Interviewer: The starting design is a 63-residue minibinder against an eCIS core domain-containing protein.

The target sequence is: MARLYAETHDPLYNIVPDWILEGTETQIRVPERVLCVTCTDIHPSANRLVKIGSNPEPGLIILHPDYYEPRTATGEALRAHELYHVWQREVYPNFEQRFLQAAKETEEAGLEPWENPFERPAYEFEVEVKEHLLAKGYPAAWSS

The binder starts as: GIKYQDIIRIFRLMKEEFPNKFPRKLEVDYEKKEAYVYFEDGMIVIVDYDKPPGEPLEILEVR

A model of the two together, with the target as the first chain:
């Protein structure tokens, strides 16, 4: 039987460990478990470059398989970016509509997509997590 | 491979049918167009995701 995977390659990454977020200045609140799967068909975008992560549903993260990299600072930081959106869904009623409206306003203002007020803090959290994990001795990775 | 929207549809179906269970793993058989959803309690649900747009997905088996 030939199979290809859109899956979590390490089941422990469906579990958000307290220690990965412990010690960061920014505090978020997420469910203990968030399913993380990979898919090469990650909502195509002619945006800046390559869309590499998504939080399309509460409790679901989809990553491009080239950027799914457990136990590295860069790979875990990408997951943390999407976990920030999981938290935003808990905080903001109708988050998807709010995000899309903010994205439209950002584009109309001639700003880059990461200037979306719901996206920028997720990128800032990603940087914070990456720096935290590097300080804890995680390998940097996305080395390609 | 499997489409982004098919993953979302499978996840929604699992939440509808098994709201008190958490899926830990998704595998796809691209030849059969079947998704294998593995739950933390050991349950496996097999879904036929090769359906025309607008048609509901079909659970083939619950192991």
């Amino acid at each position: 039987m030939a199979r290809l995977y859109a899956e979590t390659h390490d089941p422990l990454y469906n579990i958000v460990p307290d220690w990965i977020l412990e010690g960061t200045e920014t505090q978020i609140r997420v469910p203990e478990r968030v399913l993380c799967v990979t898919c090469t068909d990650i909502h195509p975008s002619a945006n800046r470059l390559v869309k590499i992560g998504s939080n399309p549903e509460p409790g679901l993260i989809i990553l491009h398989p080239d950027y799914y990299e457990p136990r590295t600072a860069t790979g875990e930081a990408l997951r943390a970016h999407e976990l920030y959106h999981v938290w935003q869904r808990e905080v903001y009623p109708n988050f998807e509509q709010r995000f899309l409206q903010a994205a439209k306003e950002t584009e109309e203002a001639g700003l880059e997509p990461w200037e979306n007020p719901f996206e920028r803090p997720a990128y800032e959290f990603e940087v914070e997590v990456k720096e935290h994990l590097l300080a804890k001795g995680y390998p940097a990775a996305w080395s390609s | 491979g499997i489409k982004y929207q098919d993953i979302i549809r499978i996840f929604r179906l699992m939440k509808e049918e098994f709201p008190n269970k958490f899926p830990r793993k998704l595998e796809v058989d691209y030849e059969k167009k079947e998704a294998y959803v593995y739950f933390e309690d050991g349950m496996i649900v097999i879904v036929d995701y090769d359906k025309p747009p607008g048609e509901p997905l079909e659970i083939l088996e619950v192991r």

How does it sit on the target?

Designer: The structures and outcomes here are all predictions, with no measured affinities behind them. The binder's first helix lays Y4, I7, I8 and F11 across a largely hydrophobic patch that includes target L35, V37, P56, L60 and I62. Binder Y4 also hydrogen-bonds to target S54, while binder R12 and E40 form salt bridges with target E57 and R33, respectively. The binder's first strand runs near the target's N-terminal segment.

Interviewer: The first design combines I2Q, F11Y and V28A. What happens?

Designer: On the helix, I2 grazes target D41 and F11 rests against target L35, E57, G59 and L60. Strand residue V28 only skims target R3, L4 and A6. The modelled interaction gets stronger, making this the parent sequence, the one subsequent mutations build on.

A28 now pairs its backbone with target Y5 and A6, Y11 hydrogen-bonds to the backbone of target P58, and Q2 makes a backbone hydrogen bond to target D41. The smaller alanine may let the strands close together, though no mutation can be credited alone.

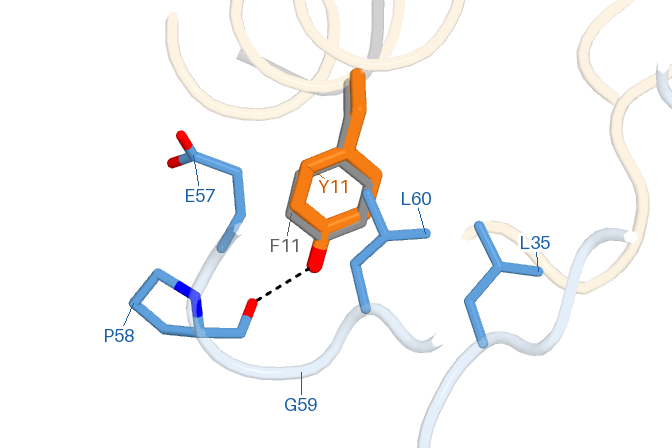
F11Y beside target L35, E57, P58 and L60, with the old side chain gray, the new one orange and target residues blue. Dashes in these pictures mark polar contacts in a single prediction; a bond that most other predictions lack is treated as absent in the text.

Interviewer: What about I8F, Y11I and F22D?

Designer: I8 touches target P56 and E57, Y11 sits by target L35 and L60, and loop residue F22 covers target R33, V34 and L35. This design ranks far lower. It has no reliable placement, so its contacts are unknown. Reshaping the helix face while putting a charge beside hydrophobic residues plausibly spoils the fit.

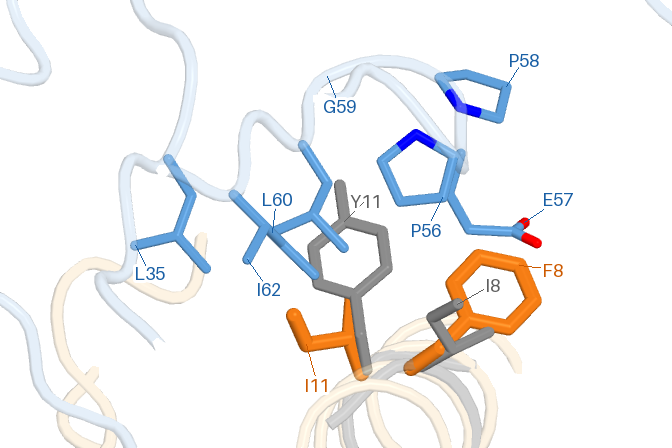
Y11I and I8F overlaid on the parent's pose, near target L35, P56, E57 and L60.

Interviewer: And G1M, Y11F and F22N?

Designer: G1, at the binder's tip, hardly reaches target D41 and S45. Y11 bonds to target P58, and F22 spans target R33 to L35. The design is predicted to bind worse. M1 meets target H43, but F11 lacks the hydrogen bond and N22 retains only target R33. Either loss could contribute.

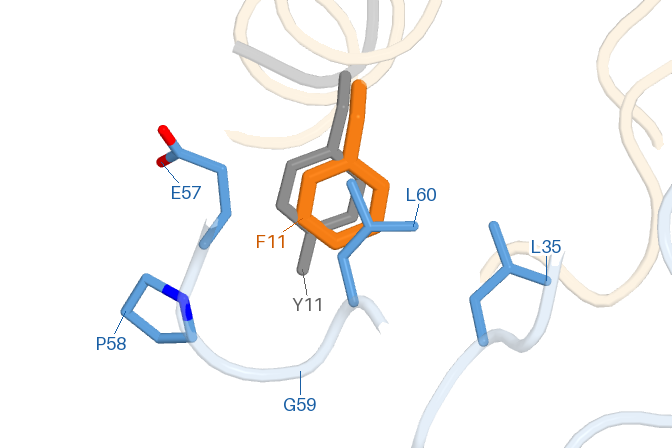
Y11F among target L35, E57, P58 and L60.

Interviewer: What does I7Y do alone?

Designer: I7 nestles among target A6, V37, C39 and I62. With tyrosine, the modelled interaction gets weaker. The ring contacts target L4 and C39, and binder L26 loses its backbone pairing with target T8. Tyrosine is probably too bulky here and disturbs the neighboring strand.

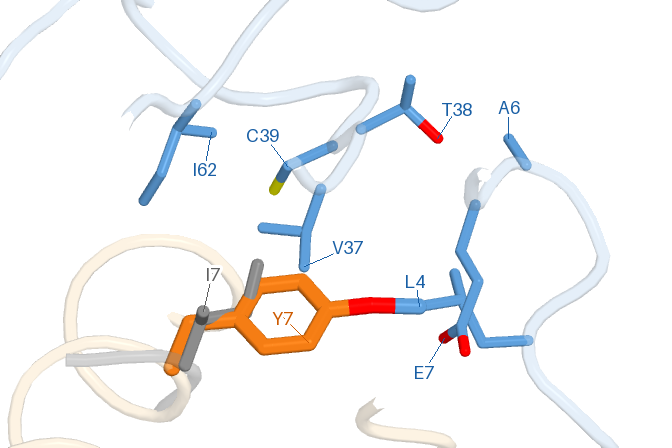
I7Y with target L4, A6, V37, C39 and I62.

Interviewer: How does the charge reversal E31K fare?

Designer: E31, in the loop after the strand, leans against target R3. The ranking is essentially unchanged, and the parent sequence stays. K31 just brushes target A2, suggesting that the acid contributes little in this parent.

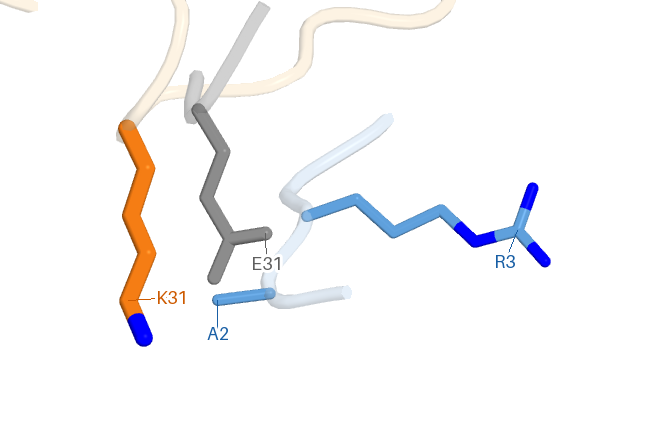
E31K near target A2 and R3.

Interviewer: What if Y11F comes with Y30E?

Designer: Y11 has its bond to target P58. Loop residue Y30 lies against target R3 and Y5 and hydrogen-bonds to the backbones of target A2 and R3. Predicted binding is about the same, so neither mutation is kept. F11 preserves the contacts with target L35, E57 and L60, while E30 touches only target Y5. The hydroxyl at binder position 11 therefore looks dispensable, at least in this combination.

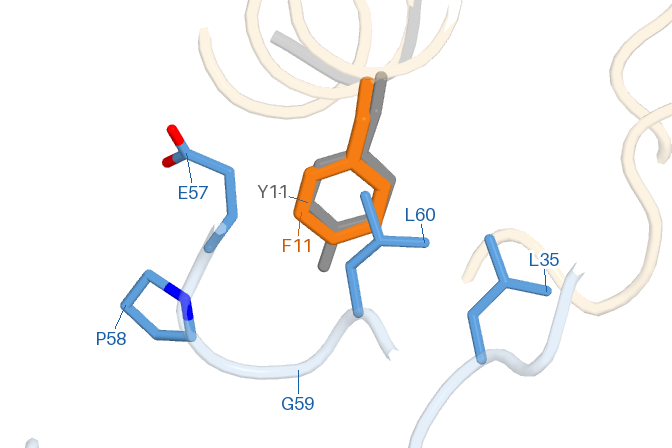
Y11F against target L35, E57, P58 and L60.

Interviewer: What about F22Y, R24N and Y30M?

Designer: F22 covers target R33 to L35, strand residue R24 makes a backbone hydrogen bond to target N14, and Y30 pairs with target R3. The design ranks about level with the parent sequence, which stands. Y22 keeps only target R33, N24 grazes target H9 and L35, and M30 touches target R3 and Y5 without the hydrogen bonds. The contacts don't explain why these losses are tolerated.

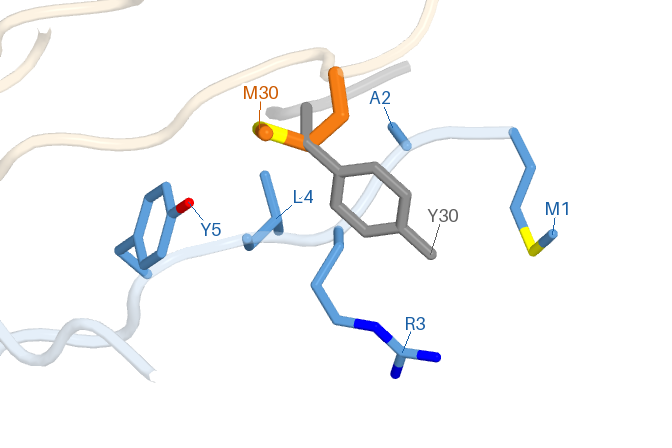
Y30M beside target A2, R3, L4 and Y5.

Interviewer: And R24L with D29P?

Designer: Both are on the strand, where R24 bonds to target N14 and D29 forms a salt bridge with target R3. This design is predicted to bind far better and becomes the parent sequence.

L24 keeps the backbone bond and adds contact with target P11. P29 gives up the salt bridge and settles against target L4, while binder Y30 gains contact with target L4 and a hydrogen bond to target T40. Added nonpolar contact may help, and proline's restricted backbone may hold the strand's end in a suitable shape, but the two mutations aren't separated.

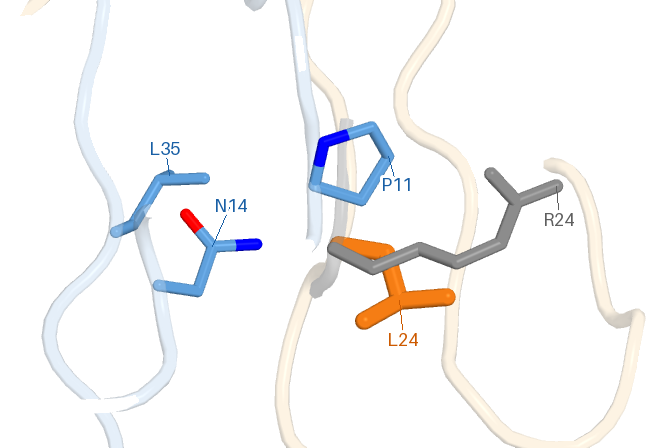
R24L with target P11, N14 and L35.

Interviewer: What happens with Y11K and L26N?

Designer: Y11 now lies against target L35, E57, G59 and L60. On the strand, L26 touches target V37 and pairs its backbone with target T8. The modelled interaction gets far weaker, and no dependable bound arrangement emerges. Both mutations put polar groups against hydrophobic surface, where shedding water is probably costly.

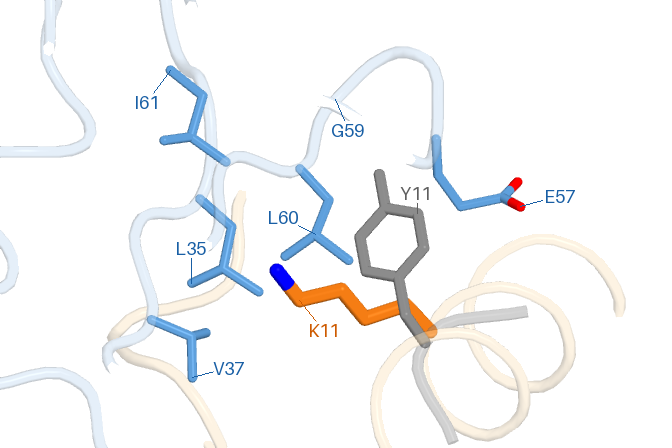
Y11K overlaid on the parent's pose, near target L35, V37, E57 and L60.

Interviewer: How about K25Y and E31Y?

Designer: Strand residue K25 contacts target T8 and P11, and in this parent E31 forms a salt bridge with target R3. The pair ranks far lower. Y25 keeps the same neighbors, while Y31 scarcely reaches target R3. Losing the bridge may matter, but E31K was tolerated in the earlier parent, so the size of the drop remains unexplained.

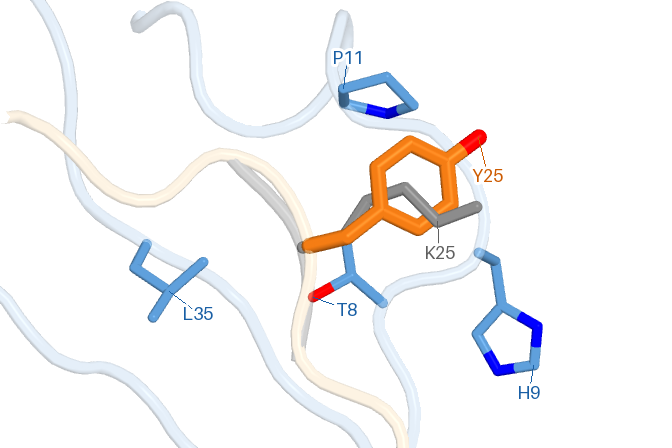
K25Y near target T8, H9 and P11.

Interviewer: And P29D, Y30N and K33A?

Designer: P29 touches target L4, Y30 engages target R3, L4, Y5 and T40, and loop residue K33 has no lasting target contact. Predicted binding is worse. D29 only skims target R3 and L4. N30 keeps its backbone pairing but loses target L4 and T40, and A33 remains unengaged. The looser fit around target L4 is a plausible cause.

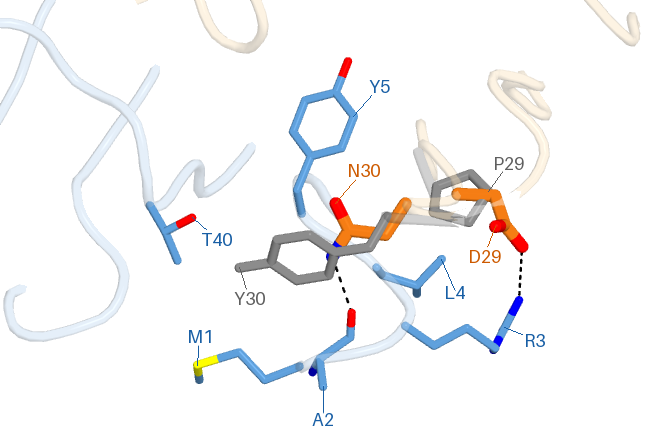
Y30N and P29D with target R3, L4, Y5 and T40.

Interviewer: What does P23I change?

Designer: P23, in the loop before the strand, rests on target L35. The ranking hardly moves, and proline stays. I23 touches the same residue, although binder F22 loses target N14, V34 and L35. Those F22 contacts again appear expendable.

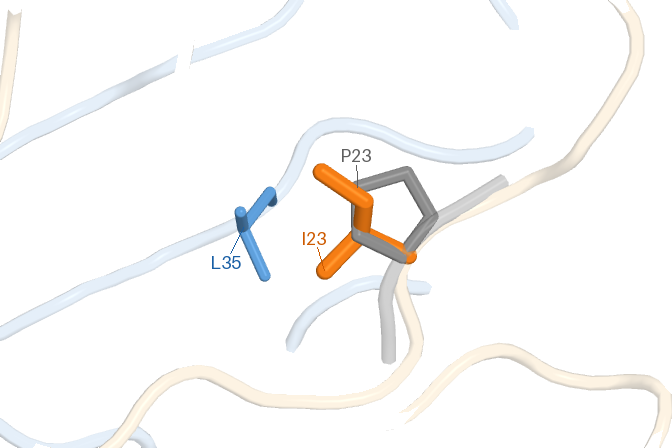
P23I beside target L35.

Interviewer: What about L24Q?

Designer: L24 contacts target P11 and makes a backbone hydrogen bond to target N14. Glutamine ranks higher and enters the parent sequence. It makes the same contacts, so they don't explain the gain. An amide may suit a partly exposed site while its methylene groups still meet the target's proline.

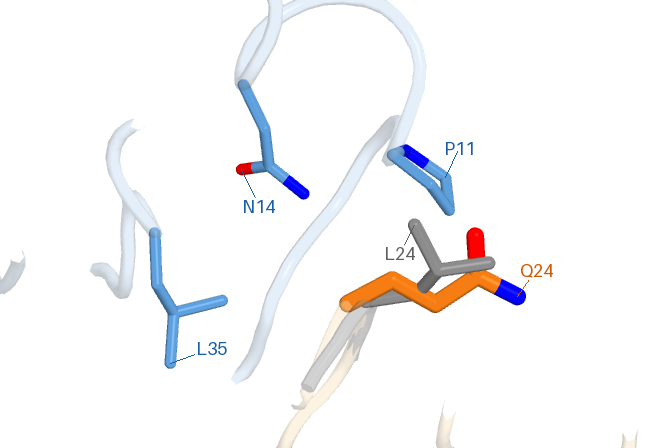
L24Q with target P11, N14 and L35.

Interviewer: How does E27R fare?

Designer: Strand residue E27 lies against target L4. The modelled interaction gets weaker with arginine, although R27 still touches that leucine. Its positive charge or greater length may be unfavorable, but the contacts show no cause.

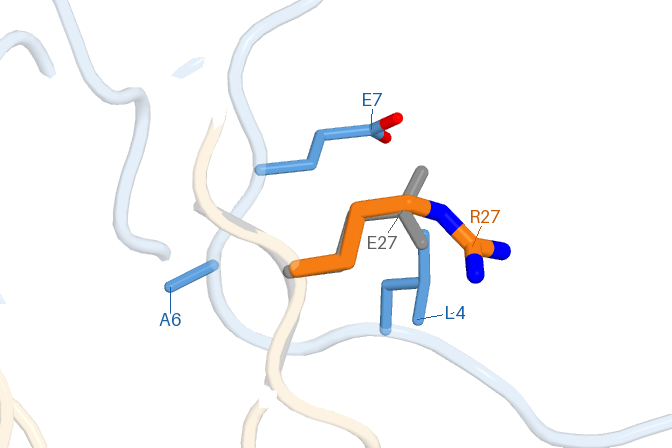
E27R near target L4, A6 and E7.

Interviewer: And I8H with E27L?

Designer: I8 meets target P56 and E57, and E27 meets target L4. This design is predicted to bind worse. H8 keeps its neighbors and adds a hydrogen bond to target E57, while L27 touches target L4 and E7. However, binder R12 no longer rests against target E57. Histidine may compete with it for that glutamate, though E27L could also be responsible.

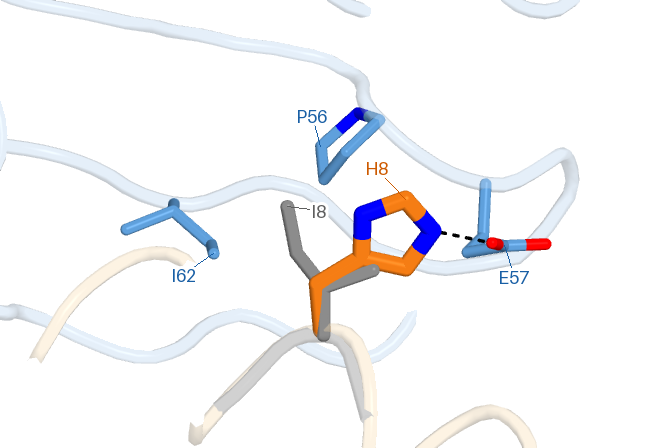
I8H beside target P56, E57 and I62.

Interviewer: What does E27Q do?

Designer: It removes the charge from E27, beside target L4. Predicted binding holds about steady, so glutamate stays. Q27 keeps the contact. The negative charge thus seems unnecessary, which suggests that arginine's penalty comes from its own charge or size.

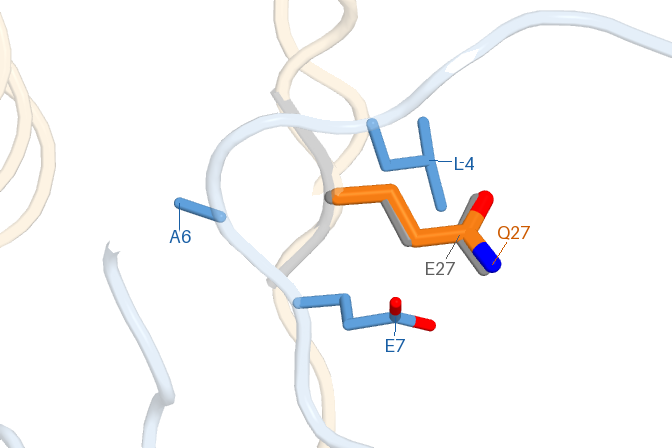
E27Q near target L4, A6 and E7.

Interviewer: Which design ranks highest overall?

Designer: The one carrying I2Q, F11Y, R24Q, V28A and D29P. It ranks far above the start, with a confidently predicted interface.

Its sequence is: GQKYQDIIRIYRLMKEEFPNKFPQKLEAPYEKKEAYVYFEDGMIVIVDYDKPPGEPLEILEVR

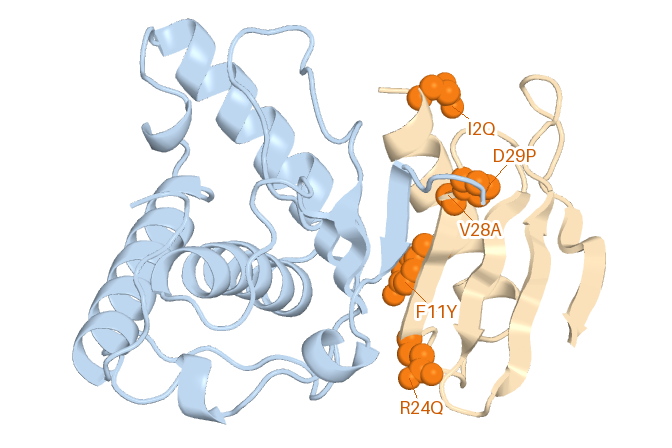
The final complex, with the target pale blue, the binder pale orange and side chains that differ from the start as orange spheres.

Interviewer: What does this target want from a binder?

Designer: The predictions favor a helix covering the hydrophobic patch, alongside a strand and loop whose L26, A28 and Y30 pair with the target's backbone between R3 and T8. On the helix, they favor isoleucine over tyrosine at 7 and, on evidence from combined mutations, an aliphatic residue at 8 and an aromatic ring at 11. Binder Y4, R12 and E40 supply polar links to target S54, E57 and R33, though they are never varied.

Along the strand, glutamine is preferred to leucine at 24, and glutamate or glutamine suits 27. The best design also has hydrophobic L26 against target V37, a small residue at 28, and P29 and Y30 around target L4, although none of these is tested alone.

The predictions argue against tyrosine at 7 and arginine at 27. The largest predicted losses come from K25Y with E31Y, and from designs that remove the ring at 11 while making position 22 or 26 polar.